Mutations in a minibinder against a Pseudomonas DUF3135 protein

The target is a DUF3135 domain-containing protein from Pseudomonas.

Target sequence: MSKLPRFEPILKDEMRALWVKHQDPDIRRLLLEVEHSRRVLAEVHDNFEAIHAGWREKVGGGSVAIHQMKTLLANEWNMGRYEKKGR

Starting binder: SDLDLSPEGFASEMMKAVMLVGIFFRKMKLKEEKMRKLGSGDKSEEAREIIEQIEEELEQAERDEEAVLA

A model of the two together, with the target as the first chain:
Amino acid sequence: MSKLPRFEPILKDEMRALWVKHQDPDIRRLLLEVEHSRRVLAEVHDNFEAIHAGWREKVGGGSVAIHQMKTLLANEWNMGRYEKKGR
Amino acid sequence: SDLDLSPEGFASEMMKAVMLVGIFFRKMKLKEEKMRKLGSGDKSEEAREIIEQIEEELEQAERDEEAVLA
């Protein structure tokens, strides 16, 4: 079950440092994959907020699925893995 | 559009989205840990075993994604 060690998220400054420090293609590929994933998640979070607002306005009531998505995204955003793209 | 989204249909599709986003987060976190381990320079047997465990978890996450999409 819990065979992996606990770890803290790698934040933007640490990711930059790893990029500058390492020329290893495998490490650099992983950095690019994580950066792209964070950009996707920021877009997903922004889109979800629009979906949630529309749900409250046009449907109303509670939804387990909406609550779970809100919690999932908020937890990762609060940990600093990505910034929301506010407009 | 052909899609008729009732509140029940929307909730079902949103739950699928929750599962897929959760898997996407898990894959990203596993890649973060793999990157940290590779970047540490630790060549020990313990470090190698951790990287193998990460790779096994990534493979499981791929299978979980396929199951959600099936």

All structures and binding effects described here come from computation, not from experiment.

1. The starting binder serves as the template, and p.Arg36Glu, in its first helix, is predicted to be strongly deleterious. Arg36 forms a salt bridge with target Glu14, hydrogen-bonds to the backbone of target Glu8 and lies against target Ile10. The variant cannot be placed reliably on the target. Glutamate probably fails because it cannot donate that hydrogen bond and brings a negative charge toward another carboxylate.

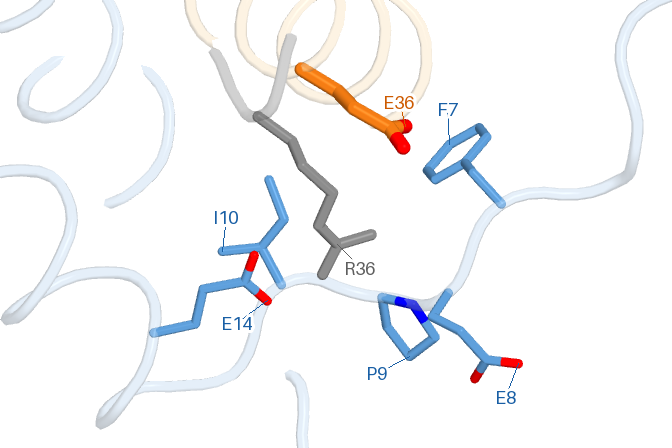
Close-up of p.Arg36Glu, with the old side chain in gray, the new one in orange and target residues, including Glu8, Ile10 and Glu14, in blue. Dashes in these pictures mark polar contacts in a single prediction; the discussion ignores those that don't recur across predictions.

2. With p.Phe24Asn, midway along the same helix, the design ranks far worse than the template. Phe24 covers Ser37, Val40 and Leu41 on a target helix, and with asparagine there is no dependable model of the complex. A small polar amide is presumably a poor match for this largely hydrophobic patch, and the template keeps Phe24.

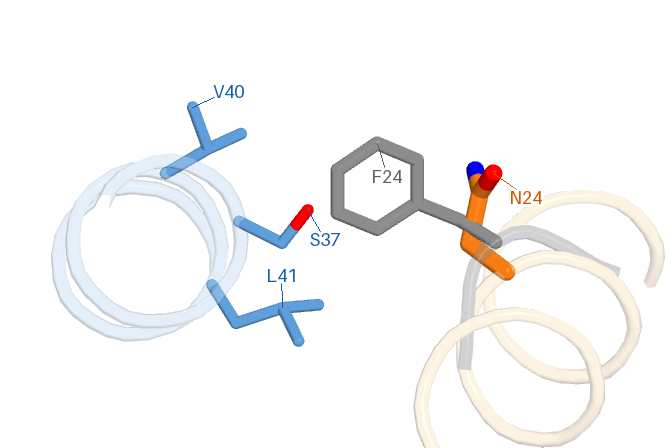
The p.Phe24Asn variant superposed on the earlier design's pose, beside target Ser37, Val40 and Leu41.

3. The mutation p.Met35Ile, late in the first helix, is expected to enhance affinity greatly, and the variant becomes the template. Isoleucine keeps methionine's contacts with target Ile10, Leu30 and Leu31, although it no longer reaches target Leu18. Nearby, binder Glu32 gains a hydrogen bond to the backbone of target Ile10, and binder Met28 picks up target Val34 and Arg81. The shorter, stiffer side chain may let this stretch of helix settle more closely against the target.

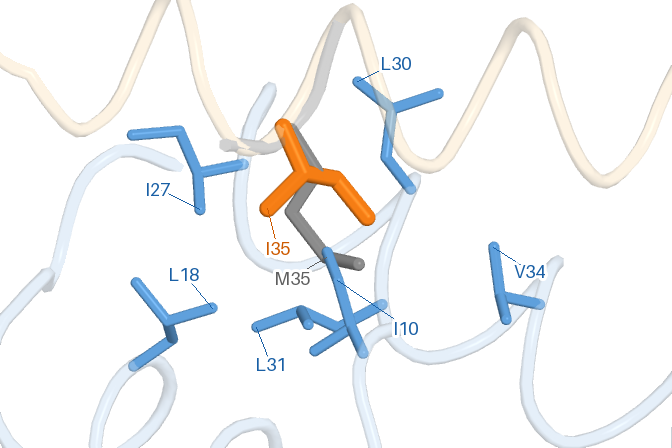
The site of p.Met35Ile among target Ile10, Leu18, Leu30 and Leu31.

4. Together, p.Met15Lys in the first helix and p.Ile54Leu in the second are predicted to be neutral, so neither is retained. Met15 rests on target Ala65 and Gln68, whereas lysine only grazes the alanine. Ile54 just brushes target Leu4, and leucine makes no lasting contact. Both positions seem peripheral, though opposing effects could be hidden in the pair.

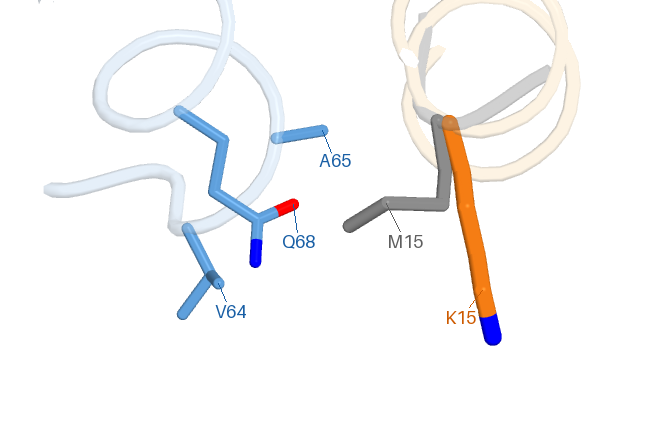
A view of p.Met15Lys with target Val64, Ala65 and Gln68.

5. With p.Pro7Trp, at the start of the first helix, the modelled interface deteriorates and the template stands. Pro7 has no stable partner on the target, while tryptophan reaches target Trp55 and Val59. However, binder Phe10 loses target Ile51, and binder Met14 loses target Ile66 and Met69. The bulky indole appears to gain its contacts at the expense of more useful packing by its neighbours.

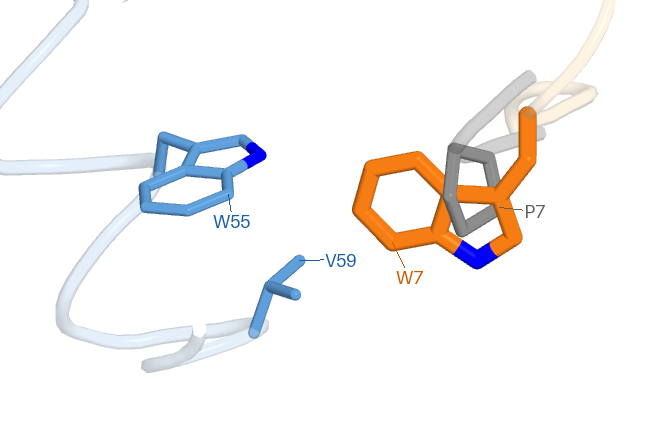
The mutation p.Pro7Trp beside target Trp55 and Val59.

6. In the second helix, p.Glu57Asp leaves the ranking essentially unchanged and is not carried forward. Neither side chain engages the target consistently. Removing a methylene while keeping the charge therefore seems to matter little here.

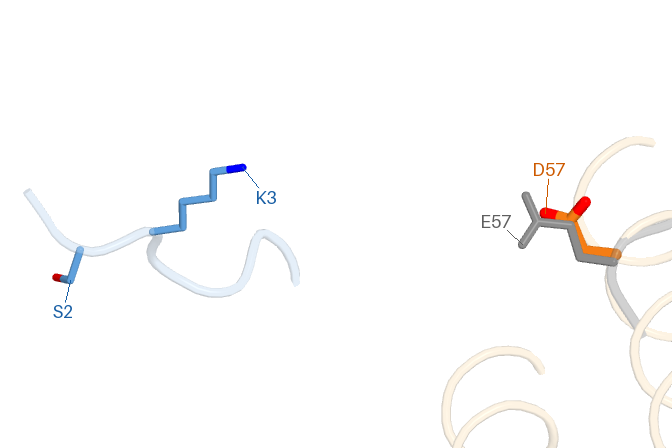
Close-up of p.Glu57Asp with target Ser2 and Lys3.

7. A binder carrying p.Phe25Tyr is predicted to bind much more weakly than the template and is set aside. From the middle of the first helix, Phe25 sits among target Leu41, Leu72, Leu73, Glu76 and Tyr82. No trustworthy arrangement emerges for the variant, so its contacts are unknown. A likely explanation is that this leucine-lined pocket lacks room for the added hydroxyl, or buries it without a well-placed partner.

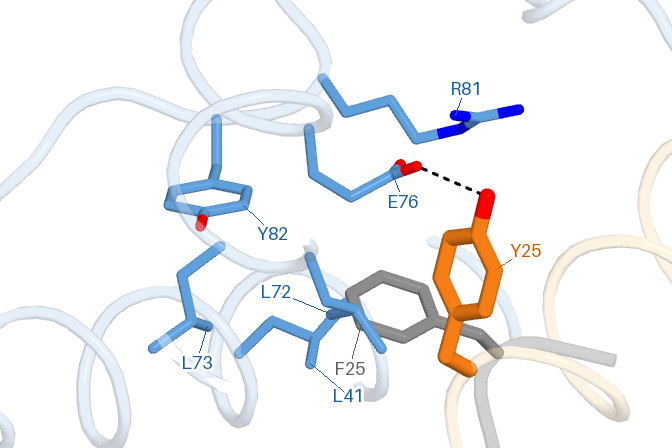
The site of p.Phe25Tyr, with target Leu41, Leu72, Leu73, Glu76 and Tyr82.

8. The second-helix mutation p.Gln53Asp is expected to have little effect on affinity, and the template is unchanged. Glutamine only skims target Lys3, and aspartate holds no steady contact. One might imagine a salt bridge to that lysine, but the model shows none.

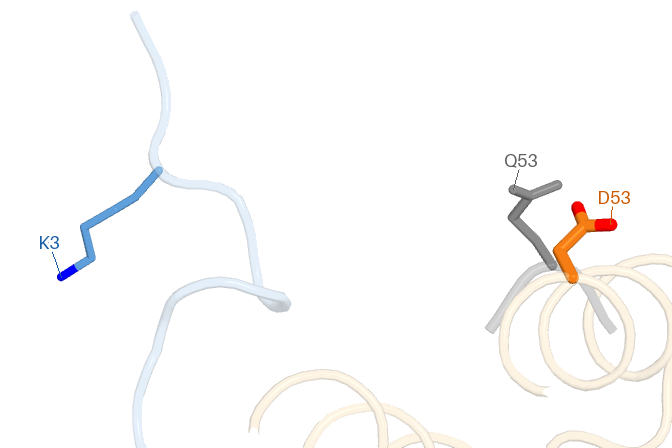
A view of p.Gln53Asp and target Lys3.

9. Combining p.Val21Ala and p.Glu33Asp in the first helix gives a design that ranks far worse, and both are dropped. In the template, Val21 is tucked against target Met69 and Leu72, while Glu33 makes only glancing contact with target Phe7. The variant's position on the target is uncertain. Lost hydrophobic bulk at binder position 21 is the more plausible cause, but this step cannot separate the mutations.

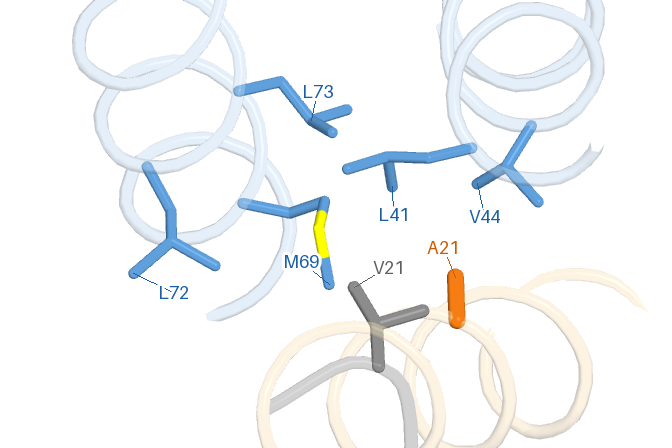
The mutation p.Val21Ala with target Leu41, Val44, Met69 and Leu72.

10. The pair p.Lys29Met and p.Arg36Trp, also in the first helix, is predicted to be highly deleterious and is not kept. Lys29 normally pairs with target Glu76, and Arg36 pairs with target Glu14 while hydrogen-bonding to the target backbone at Glu8 and Pro9. The variant yields no convincing complex. Hydrophobic replacements cannot make either salt bridge, which may explain the result, though each mutation's share is unknown.

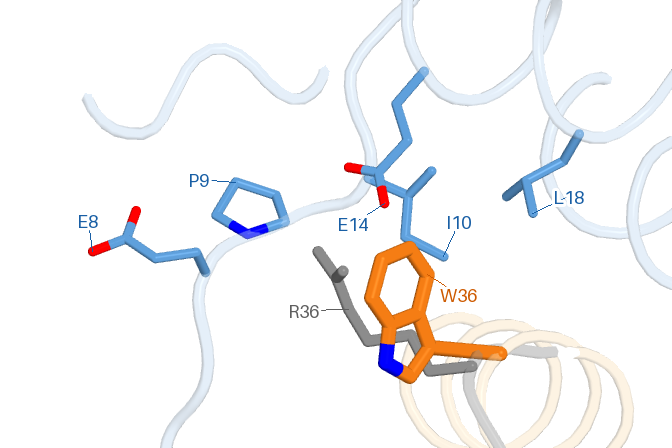
The mutation p.Arg36Trp, with the variant overlaid on the earlier design's pose, near target Glu8, Pro9, Ile10 and Glu14.

11. On its own, p.Lys29Asp is expected to reduce affinity, so lysine stays. Lys29 bridges to target Glu76 but also lies against the like-charged target Arg81. Aspartate switches partners, forming salt bridges with target Arg6 and Arg81, while binder Glu33 gains target Phe7 and binder Met28 loses target Arg38. The new charge pairing looks reasonable, so the contacts do not readily explain the decline; perhaps the link to target Glu76 is worth more.

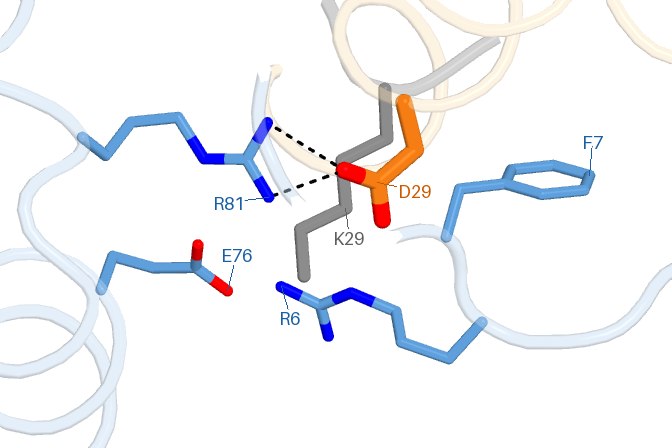
Close-up of p.Lys29Asp with target Arg6, Phe7, Glu76 and Arg81.

12. When p.Phe24Tyr accompanies p.Ile35Met, the modelled interface deteriorates sharply and the template is retained. Tyr24 preserves the ring's contacts and adds a hydrogen bond to target Ser37, while Met35 reaches target Leu18 again. Among other shifts, binder Val18 loses target Gln68 and binder Met28 loses target Arg81. Undoing the large gain of step 3 could account for the whole decline, so the effect of tyrosine itself remains open.

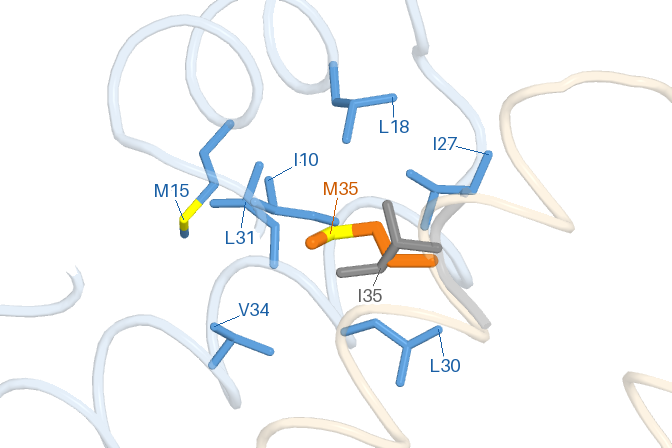
A view of p.Ile35Met among target Ile10, Leu18, Leu30 and Leu31.

13. Made singly, p.Val21Ala ranks far worse than the template and is discarded. Alanine still touches target Met69 but falls short of target Leu72. Binder Phe25 also loses target Tyr82, and binder Met28 loses target Val34 and Arg38. Valine's methyl groups apparently fill space that matters, and their removal would be enough to explain step 9 without any harm from p.Glu33Asp.

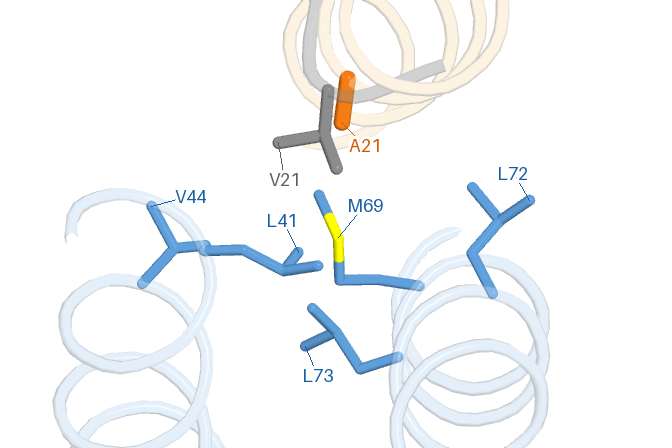
The site of p.Val21Ala, with target Val44, Met69, Leu72 and Leu73.

14. Introducing p.Phe24Thr with p.Arg36Tyr is predicted to weaken binding greatly, and neither enters the template. The model cannot settle on a placement for this variant. Threonine is probably too small to cover target Val40 and Leu41, and tyrosine has no positive charge to offer target Glu14. Either could be responsible, since steps 1 and 2 show both binder positions to be sensitive.

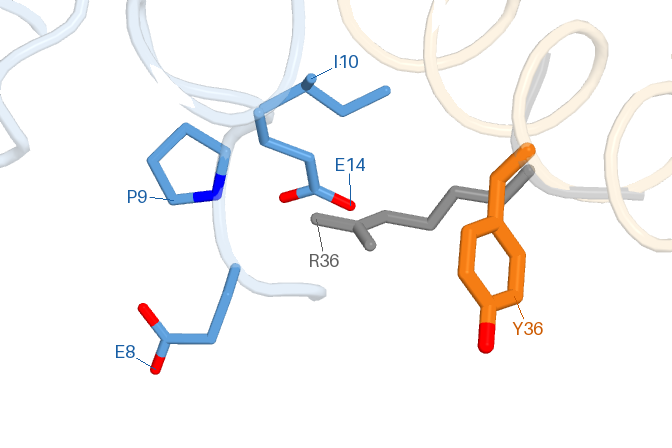
The mutation p.Arg36Tyr, with the variant superposed on the earlier design's pose, beside target Glu8, Pro9, Ile10 and Glu14.

15. A binder carrying p.Phe25Ile is predicted to bind more tightly and becomes the template. Isoleucine keeps target Leu41, Leu72 and Glu76 but gives up the ring's contacts with target Leu73 and Tyr82. Binder Glu33 and Arg36 gain target Phe7, while binder Met28 loses target Val34 and Arg38, suggesting that those same losses are not the main problem in step 13. Taken with step 7, this points to a pocket that prefers a compact hydrophobic side chain, even one touching fewer neighbours.

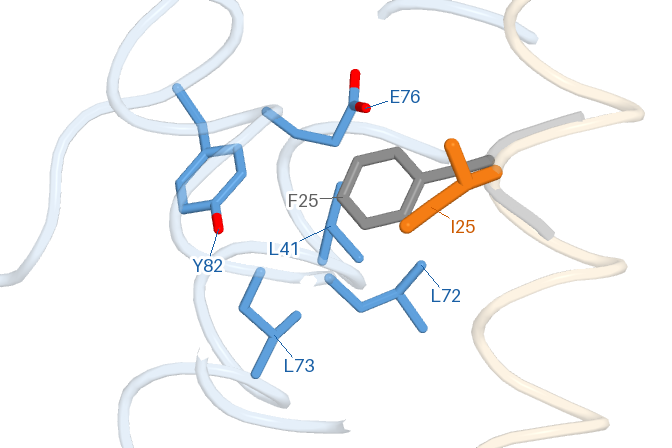
Close-up of p.Phe25Ile with target Leu41, Leu72, Leu73, Glu76 and Tyr82.

16. With p.Glu33Ala and p.Lys37Val, a turn apart near the end of the first helix, the modelled interface improves and both are kept. Ala33 maintains glutamate's contact with target Phe7, and Val37 joins it on that ring, whereas Lys37 has no regular target partner. Binder Met28 loses target Arg81. Small nonpolar groups plausibly suit this aromatic loop residue better than charged ones do, but neither mutation can be credited alone.

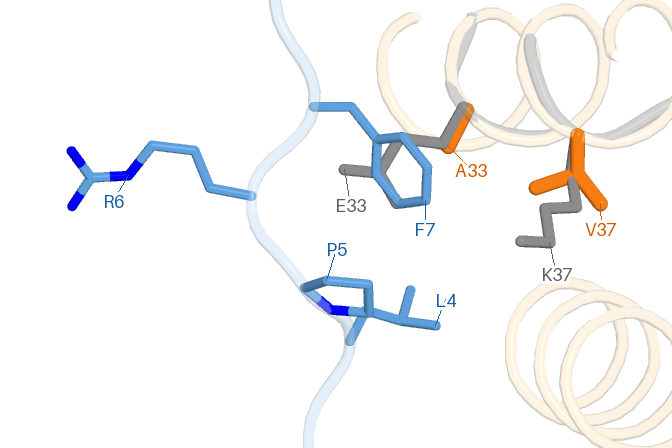
The mutations p.Glu33Ala and p.Lys37Val beside target Leu4, Pro5, Arg6 and Phe7.

The best design overall carries p.Phe25Ile, p.Glu33Ala, p.Met35Ile and p.Lys37Val. It ranks far better than the starting binder, and its interface is predicted with confidence.

Final binder: SDLDLSPEGFASEMMKAVMLVGIFIRKMKLKEAKIRVLGSGDKSEEAREIIEQIEEELEQAERDEEAVLA

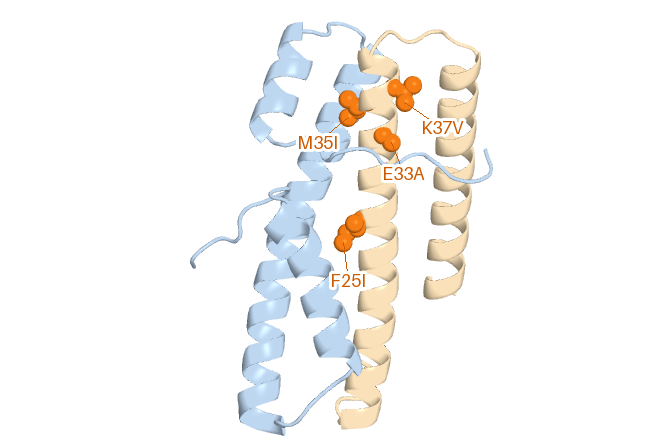
The whole final complex, with the target in pale blue, the binder in pale orange and the side chains that differ from the start as orange spheres.

Against this target, the predictions favor a long helix with a closely fitted hydrophobic face. At one end, binder Phe10, Met14 and Val18 cover the region around target Trp55, Ala65 and Met69, though none of these binder residues is varied here. In the middle, binder position 21 favors valine over alanine against target Met69 and Leu72, and position 24 suits a large hydrophobic ring over target Val40 and Leu41. Isoleucine is the best residue tried both at binder position 25, between target Leu41 and Leu72, and at 35, against target Ile10, Leu30 and Leu31. Small nonpolar residues at binder positions 33 and 37 are favored as a pair beside target Phe7.

The predictions also favor keeping the charges around that face, above all binder Arg36, which engages target Glu14 and the adjacent loop backbone, and also binder Lys29 opposite target Glu76. Binder Lys31 and Glu32 form further salt bridges whose worth is untested. The second helix meets only the target's N-terminal segment and appears indifferent to the changes tried.

The binder changes to avoid, by these predictions, are reversing the charge at 29 or 36, shrinking 21, placing a small polar residue at 24, adding a ring hydroxyl at 25 and putting tryptophan at 7. Fit appears to matter more than reach, since at both 25 and 35 the favored side chain touches less of the target than the one it replaces.